The starting design is a 117-residue nanobody directed at a DUF2513 domain-containing protein from Hyphomicrobiales.

Target sequence: MSTMDYHYQTMGRILSYLVEAGLSRVDFGGGDAMDIMTHRIGDEDDVLKTFADVLHWLNDEGLIRVRSIQEFDGGYAFNGVQLTSKGIAIIQAKPKDPELGESIEKKLAEPGDTDAAIYTKIGAFVGGAIAAGIQTLAG

Starting nanobody: QVQLQESGGGLVQPGGSLRLSCAASGFTFSTYSMRWYRQAPGEEREFVAFITSKGDGTNYADSVKGRFTISRDNGKNTLYLQMNSLKPEDTAVYFCVAMDKYGRKSWGQGTQVTVSS

Backbone model:
Amino acid sequence: MSTMDYHYQTMGRILSYLVEAGLSRVDFGGGDAMDIMTHRIGDEDDVLKTFADVLHWLNDEGLIRVRSIQEFDGGYAFNGVQLTSKGIAIIQAKPKDPELGESIEKKLAEPGDTDAAIYTKIGAFVGGAIAAGIQTLAG
Amino acid sequence: QVQLQESGGGLVQPGGSLRLSCAASGFTFSTYSMRWYRQAPGEEREFVAFITSKGDGTNYADSVKGRFTISRDNGKNTLYLQMNSLKPEDTAVYFCVAMDKYGRKSWGQGTQVTVSS
């Protein structure tokens, strides 16, 4: 699995929690990374770092907003995480990949376990959607 | 105050079995993911096994897969490590490790496991 695929899978797993929450705010700490990433456990420091890096990236790209971020020796918390209107628009958009169904939102709301490959495809779709919009807006 | 107390270590012959326990107190055990690490003399601490807070997900270092089983009893605030088919290279101090919601690790004092003839 490439580094980018691992980061995309991480993104898909985070989005699953945000889709479940709707507009309710969610707290993510470093401890949650290990519970969320149970299907891809490498070195713990790498898992914790990747989880934070992806949350920061989603925040910097405007897909989520965060009420506060605490970082300290050995840990972190992203408090009050919520999808933005941009984030909602992306998860509700119809993807071309038929494995993602009518939307990422609906795919993630389906009952049962979501396959790791689907999470990775979700992350890749989100990344592509941002790149298309960023090129237009970055002017 | 997170408190972790390991027990069950000892001397065992190759091929033998041991069951380690870790009694946890001072925190809400059921909300913490738990793990075992080990450290052989002169070596860095090594990941052994991981279990989610609910107990529904586990992972293992390649060197112990199929031989070791991590488990937890959230009703008794206790973490376990069943070690089967022990080898001399499993000789180490074994640490119970709790991770809080922020990702900060708290370490027990360790229990010695020695696999020798």

Residues are numbered sequentially along each chain, not by an antibody scheme. All structures and binding effects here are computational predictions, with no experimental measurements behind them.

In CDR3, the backbone of Lys101 hydrogen-bonds to target Gly30 and Gly31, and that of Tyr102 to target Gly30 and Tyr76. The Tyr102 ring rests against target Phe72, Tyr76 and Ala77, while Met99 contacts target Gly31, Met34 and Leu48. In CDR2, Phe50, Thr52 and Ser53 meet target Met34, Asp35 and Thr38. Binder Arg35 and Lys105 form salt bridges with target Glu44, which also accepts a hydrogen bond from framework Tyr37.

Each mutant is compared with the template, the best design up to that point.

## Mutant 1

Does R104G reduce the binder's affinity for the target?

Prediction: Yes, it reduces it. Binder Arg104 only grazes target residues Phe72 to Gly75, yet the mutant cannot be placed reliably. Glycine may remove useful surface or make CDR3 too flexible.

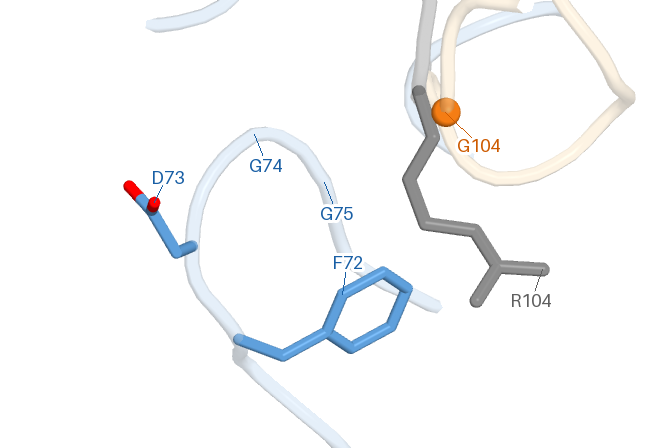
R104G beside target Phe72, Asp73, Gly74 and Gly75, with the old side chain gray, the new residue orange and the target's residues blue. Each close-up shows one of several predicted models, with close polar atoms joined by dashes; a bond that most other predictions lack is treated as absent in the text.

## Mutant 2

Does S33N/S53K/G103Y weaken the interaction between binder and target?

Prediction: Yes, it weakens it greatly, leaving no dependable pose. Binder Ser53 loses the hydroxyl that suits target Asp35, and the lightly contacting Ser33 and Gly103 both grow. Crowding is plausible, but no single mutation can be blamed.

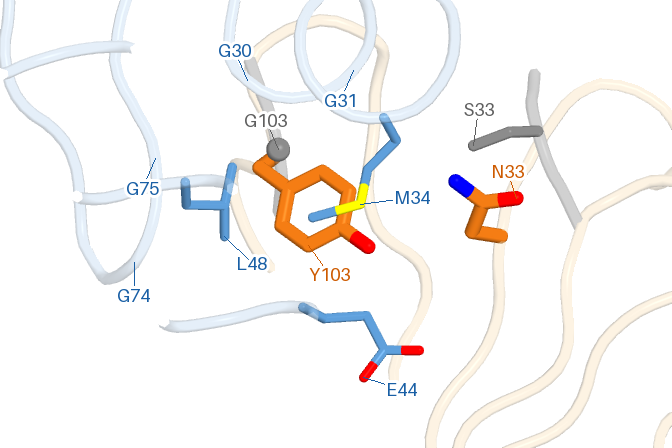
G103Y and S33N with target Gly30, Gly31, Met34 and Glu44.

## Mutant 3

Would F50S/Y102Q/K105H bind more weakly than the template, or more strongly?

Prediction: Much more weakly, most likely, and its placement is uncertain. The binder gives up the rings that cover target Met34 and Phe72, and mostly neutral histidine is a poor substitute for lysine opposite target Glu44. Any of these could contribute.

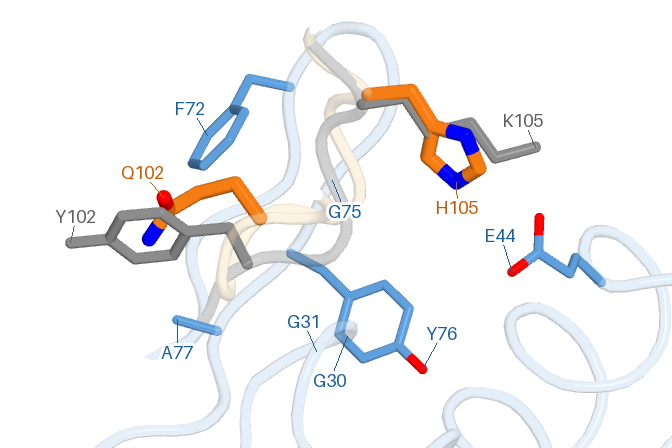
Y102Q and K105H, laid onto the template's pose, with target Glu44, Phe72, Tyr76 and Ala77.

## Mutant 4

Would Y102E/G103A/R104I count as affinity maturation?

Prediction: No, it erodes affinity severely, and no convincing complex emerges. A carboxylate replaces the binder ring that lies on target Phe72 and Ala77, probably a poor match for nonpolar surface. The neighboring mutations may add to the loss.

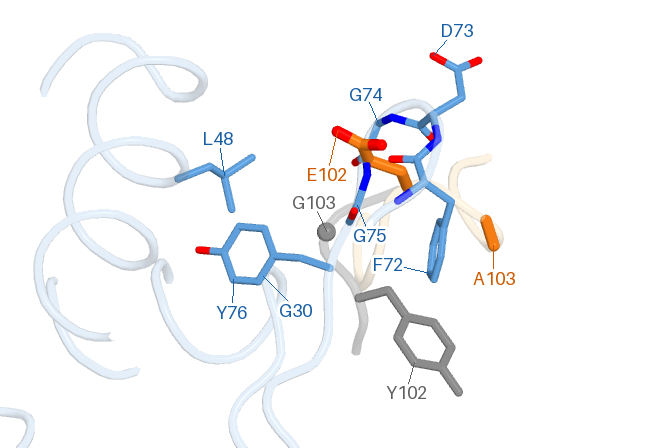
Y102E and G103A, laid onto the template's pose, with target Gly30, Phe72 and Tyr76.

## Mutant 5

Would S33E be a stronger or a weaker candidate for binding?

Prediction: Far weaker, it seems, with no trustworthy pose. Binder Ser33 in CDR1 just brushes target Met34 and Asp35. A longer side chain may not fit there, and a negative one could also repel the aspartate.

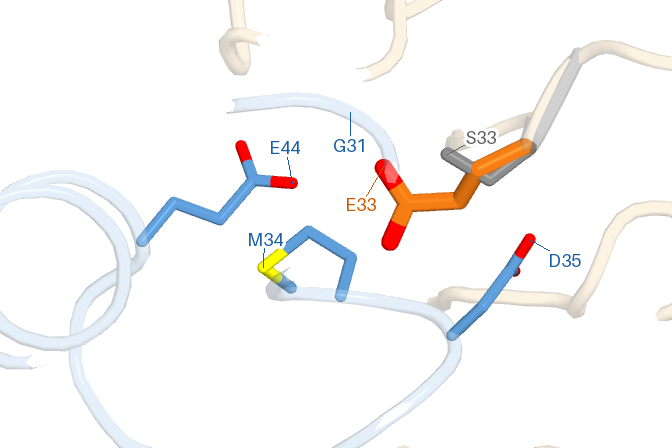
S33E, laid onto the template's pose, with target Gly31, Met34, Asp35 and Glu44.

## Mutant 6

Does Y102F reduce the binder's affinity?

Prediction: No, it leaves it about as is. Binder Phe102 keeps the tyrosine's backbone bonds and packing and adds target Gly75, while binder Arg104 settles against target Gly74. The hydroxyl appears dispensable. The template is unchanged.

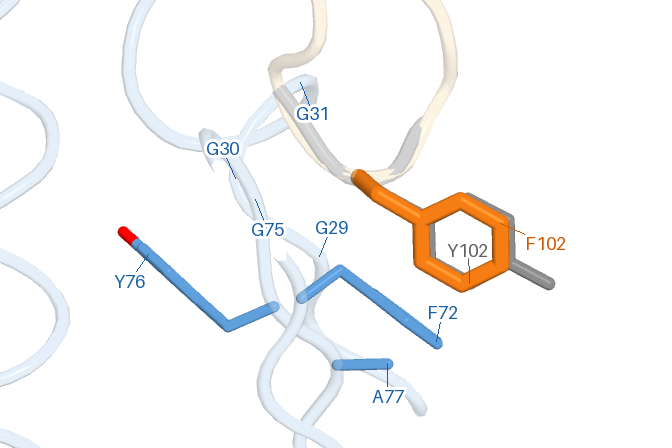
Y102F with target Gly30, Phe72, Gly75, Tyr76 and Ala77.

## Mutant 7

Does Y102W weaken the interaction?

Prediction: No, the interaction tightens. Binder Trp102 retains the backbone bonds and the packing on target Phe72 and Ala77, and trades packing on Tyr76 for Asp27 and Gly29. Binder Lys101 gains hydrogen bonds to the backbone of target Asp27 and Asp32, although Met99 loses target Leu48. The broader ring probably covers these target strands better and helps seat its neighbor. This mutant becomes the template.

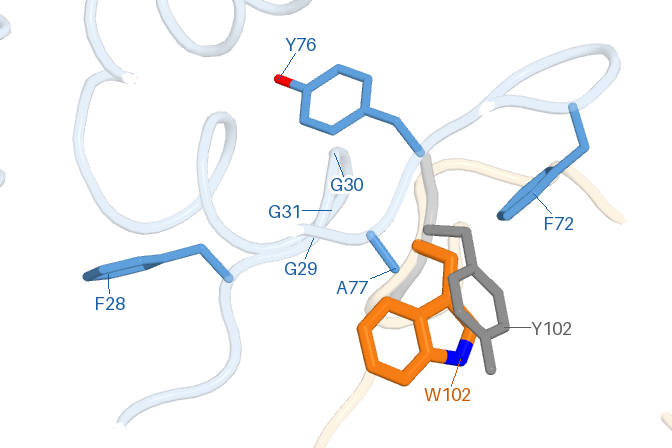
Y102W with target Gly29, Gly30, Phe72, Tyr76 and Ala77.

## Mutant 8

Would F50I/S53N/G57R bind more weakly than the template, or more strongly?

Prediction: Much more weakly, most likely, with its position unresolved. These CDR2 mutations remove the ring on target Met34, alter the hydrogen-bond partner of target Asp35 and add bulk near target Thr38. Their effects cannot be separated.

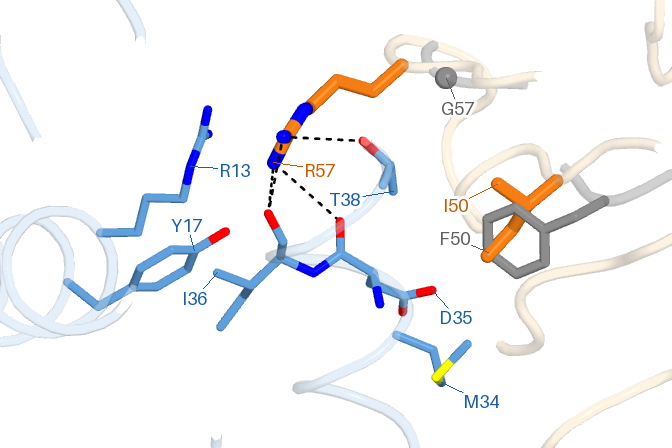
G57R and F50I with target Met34, Asp35 and Thr38.

## Mutant 9

Would S53K/M99I/K101R count as affinity maturation?

Prediction: No, affinity falls sharply, and the mutant finds no reliable pose. In the template, binder Lys101 lies against target Asp27 and forms a salt bridge with Asp32. Arginine keeps the charge but may fit poorly. Branching at binder position 99, beside target Gly31, or losing the Ser53 hydroxyl could equally be responsible.

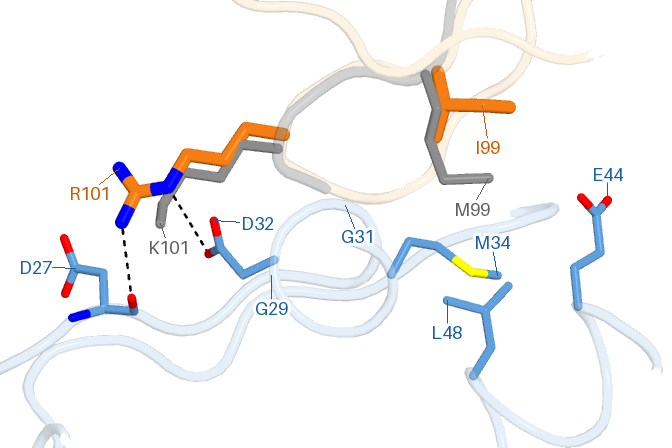
K101R and M99I with target Asp27, Gly31, Asp32 and Met34.

## Mutant 10

Would R35K/T58S/G103V be a stronger or a weaker candidate?

Prediction: Far weaker, it seems, and the binding mode is unclear. Binder Thr58 has no lasting target contact, so suspicion falls on the shorter reach of Lys35 toward target Glu44, or on Val103 crowding target Gly30, Gly31, Gly74 and Gly75.

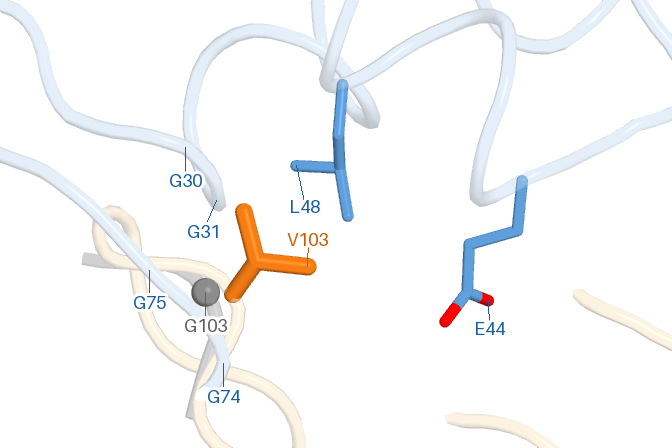
G103V, laid onto the template's pose, with target Gly30, Gly31, Gly74 and Gly75.

## Mutant 11

Does Y32H/S53T/R104F reduce the binder's affinity?

Prediction: No, it raises it. Binder Thr53 preserves the hydrogen bonds to target Asp35 and adds packing against it, plausibly through its methyl group. Binder Phe104 lies on target Phe72, as Arg104 does in the template, and a ring may suit that partner better. Binder position 32 makes no persistent contact before or after. The credit cannot be divided, and all three mutations enter the template.

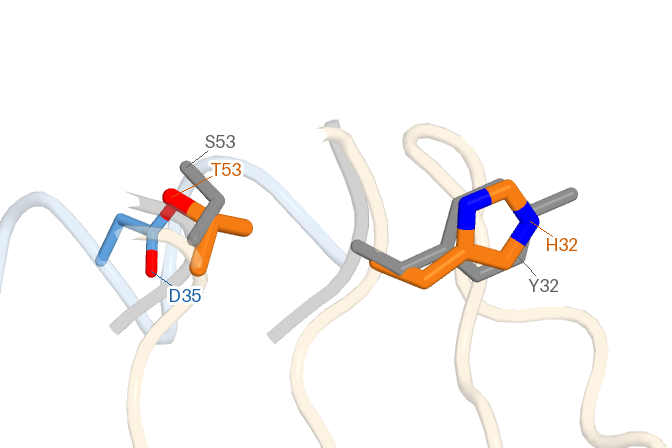
S53T and Y32H with target Asp35.

## Mutant 12

Does R35L/G103S/F104D weaken the interaction?

Prediction: Yes, drastically, and no credible pose remains. Binder Leu35 cannot form the salt bridge to target Glu44, Ser103 adds a side chain near the target's glycines, and Asp104 puts charge where a ring met target Phe72. Each is a possible cause.

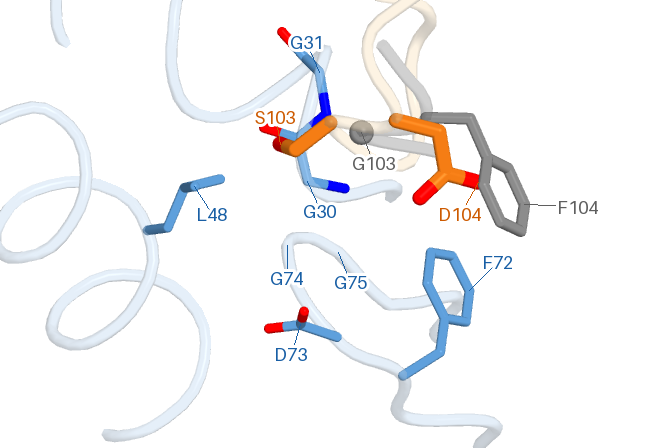
G103S and F104D, laid onto the template's pose, with target Gly30, Phe72, Asp73 and Gly74.

## Mutant 13

Would T53S/W102Y/F104R bind more weakly than the template, or more strongly?

Prediction: Much more weakly, most likely. This restores the starting sequence except for binder His32. Binder Ser53 no longer packs on target Asp35, Tyr102 falls short of target Asp27 and Gly29, and Lys101 loses its bonds to the backbone of target Asp27 and Asp32. Regained contacts with target Glu44 and Met34 do not appear to compensate, and His32 alone does not sustain the gains.

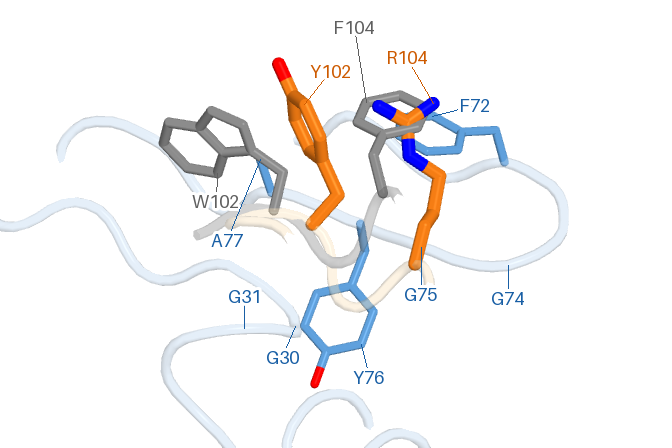
W102Y and F104R with target Gly30, Phe72, Tyr76 and Ala77.

## Mutant 14

Would G103T count as affinity maturation?

Prediction: No, it erodes affinity severely, leaving the pose undetermined. Binder Gly103 makes only glancing contact with target Gly30, Gly31, Gly74 and Gly75, yet replacing it alone is enough. There may be little room here, or CDR3 may need a backbone shape that glycine allows.

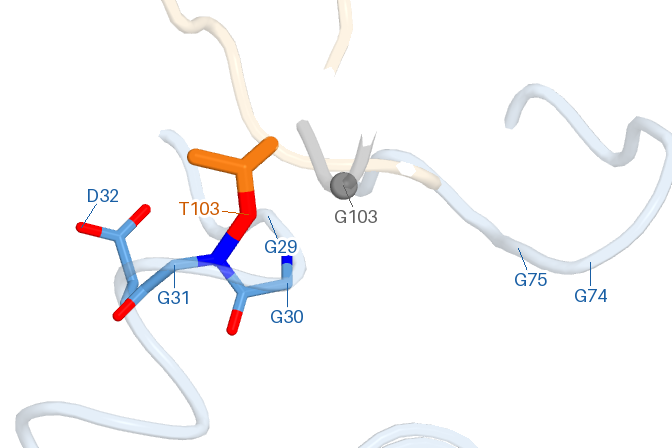
G103T with target Gly30, Gly31, Gly74 and Gly75.

## Mutant 15

Would M99D be a stronger or a weaker candidate?

Prediction: Weaker, it seems. Binder Met99 rests on target Gly31, whereas Asp99 loses that contact and brings a negative charge close to target Glu44. Repulsion and lost packing probably outweigh a new hydrogen bond from binder Ser33 to target Asp35 and new contact between binder Phe50 and target Thr38.

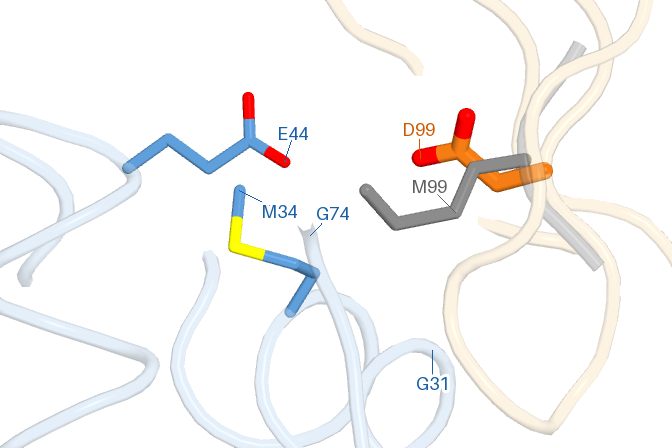
M99D with target Gly31, Met34, Glu44 and Gly74.

## Mutant 16

Does T52N/T53Y/G103N reduce the binder's affinity?

Prediction: Yes, it reduces it greatly. Binder Asn52 only skims target Asp35 and Thr38, and Tyr53 loses the hydrogen bonds to Asp35. Binder Asn103 does pack on target Gly30 and bond to Glu44 and the Gly74 backbone, and Tyr37, Phe47 and Phe50 also gain contacts. However, binder Trp102 loses its backbone bonds to target Gly30 and Tyr76, and Met99 leaves target Gly31. The new contacts seem a poor exchange for these anchors.

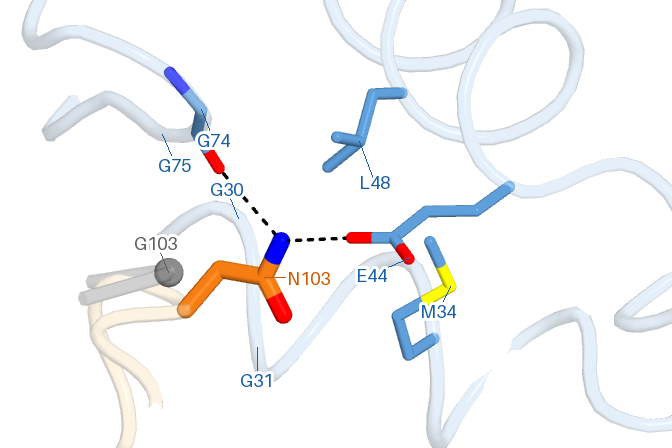
G103N with target Gly30, Gly31, Glu44 and Gly74.

## The resulting design

The best design is mutant 11, carrying Y32H/S53T/Y102W/R104F. It is predicted to bind far better than the start, with moderate confidence in the modelled interface.

Final sequence: QVQLQESGGGLVQPGGSLRLSCAASGFTFSTHSMRWYRQAPGEEREFVAFITTKGDGTNYADSVKGRFTISRDNGKNTLYLQMNSLKPEDTAVYFCVAMDKWGFKSWGQGTQVTVSS

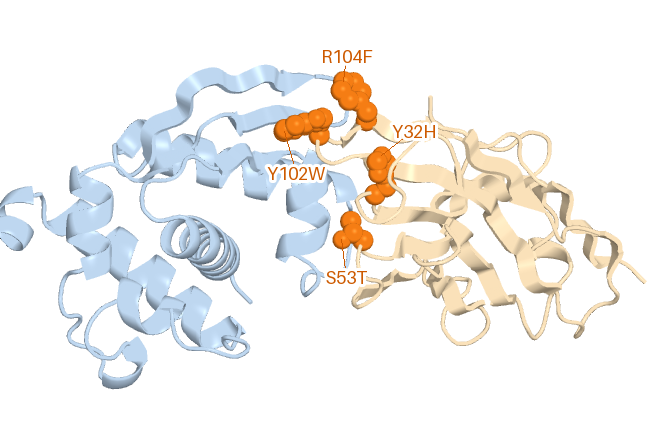
The whole final complex, with the target pale blue, the binder pale orange and the side chains that differ from the start as orange spheres.

The predictions favor a CDR3 whose backbone at positions 101 and 102 bonds to the target's Gly30 to Asp32 stretch and Tyr76. They favor a broad aromatic at 102, with tryptophan ahead of tyrosine and phenylalanine, and glycine at 103. Binder Met99 supplies uncharged packing on target Gly31.

Other preferences rest on combined mutations and are less certain. On the binder, they are Lys101 against target Asp27 and Asp32, Phe104 on target Phe72, Phe50 on target Met34, threonines at 52 and 53 along the helix bearing target Asp35, and positive Arg35 and Lys105 facing target Glu44.

The predictions argue against acidic residues at binder positions 33 and 99, near the target's own carboxylates, against adding a side chain at 103 or removing the one at 104, and against new contacts that come at the expense of the CDR3 backbone bonds.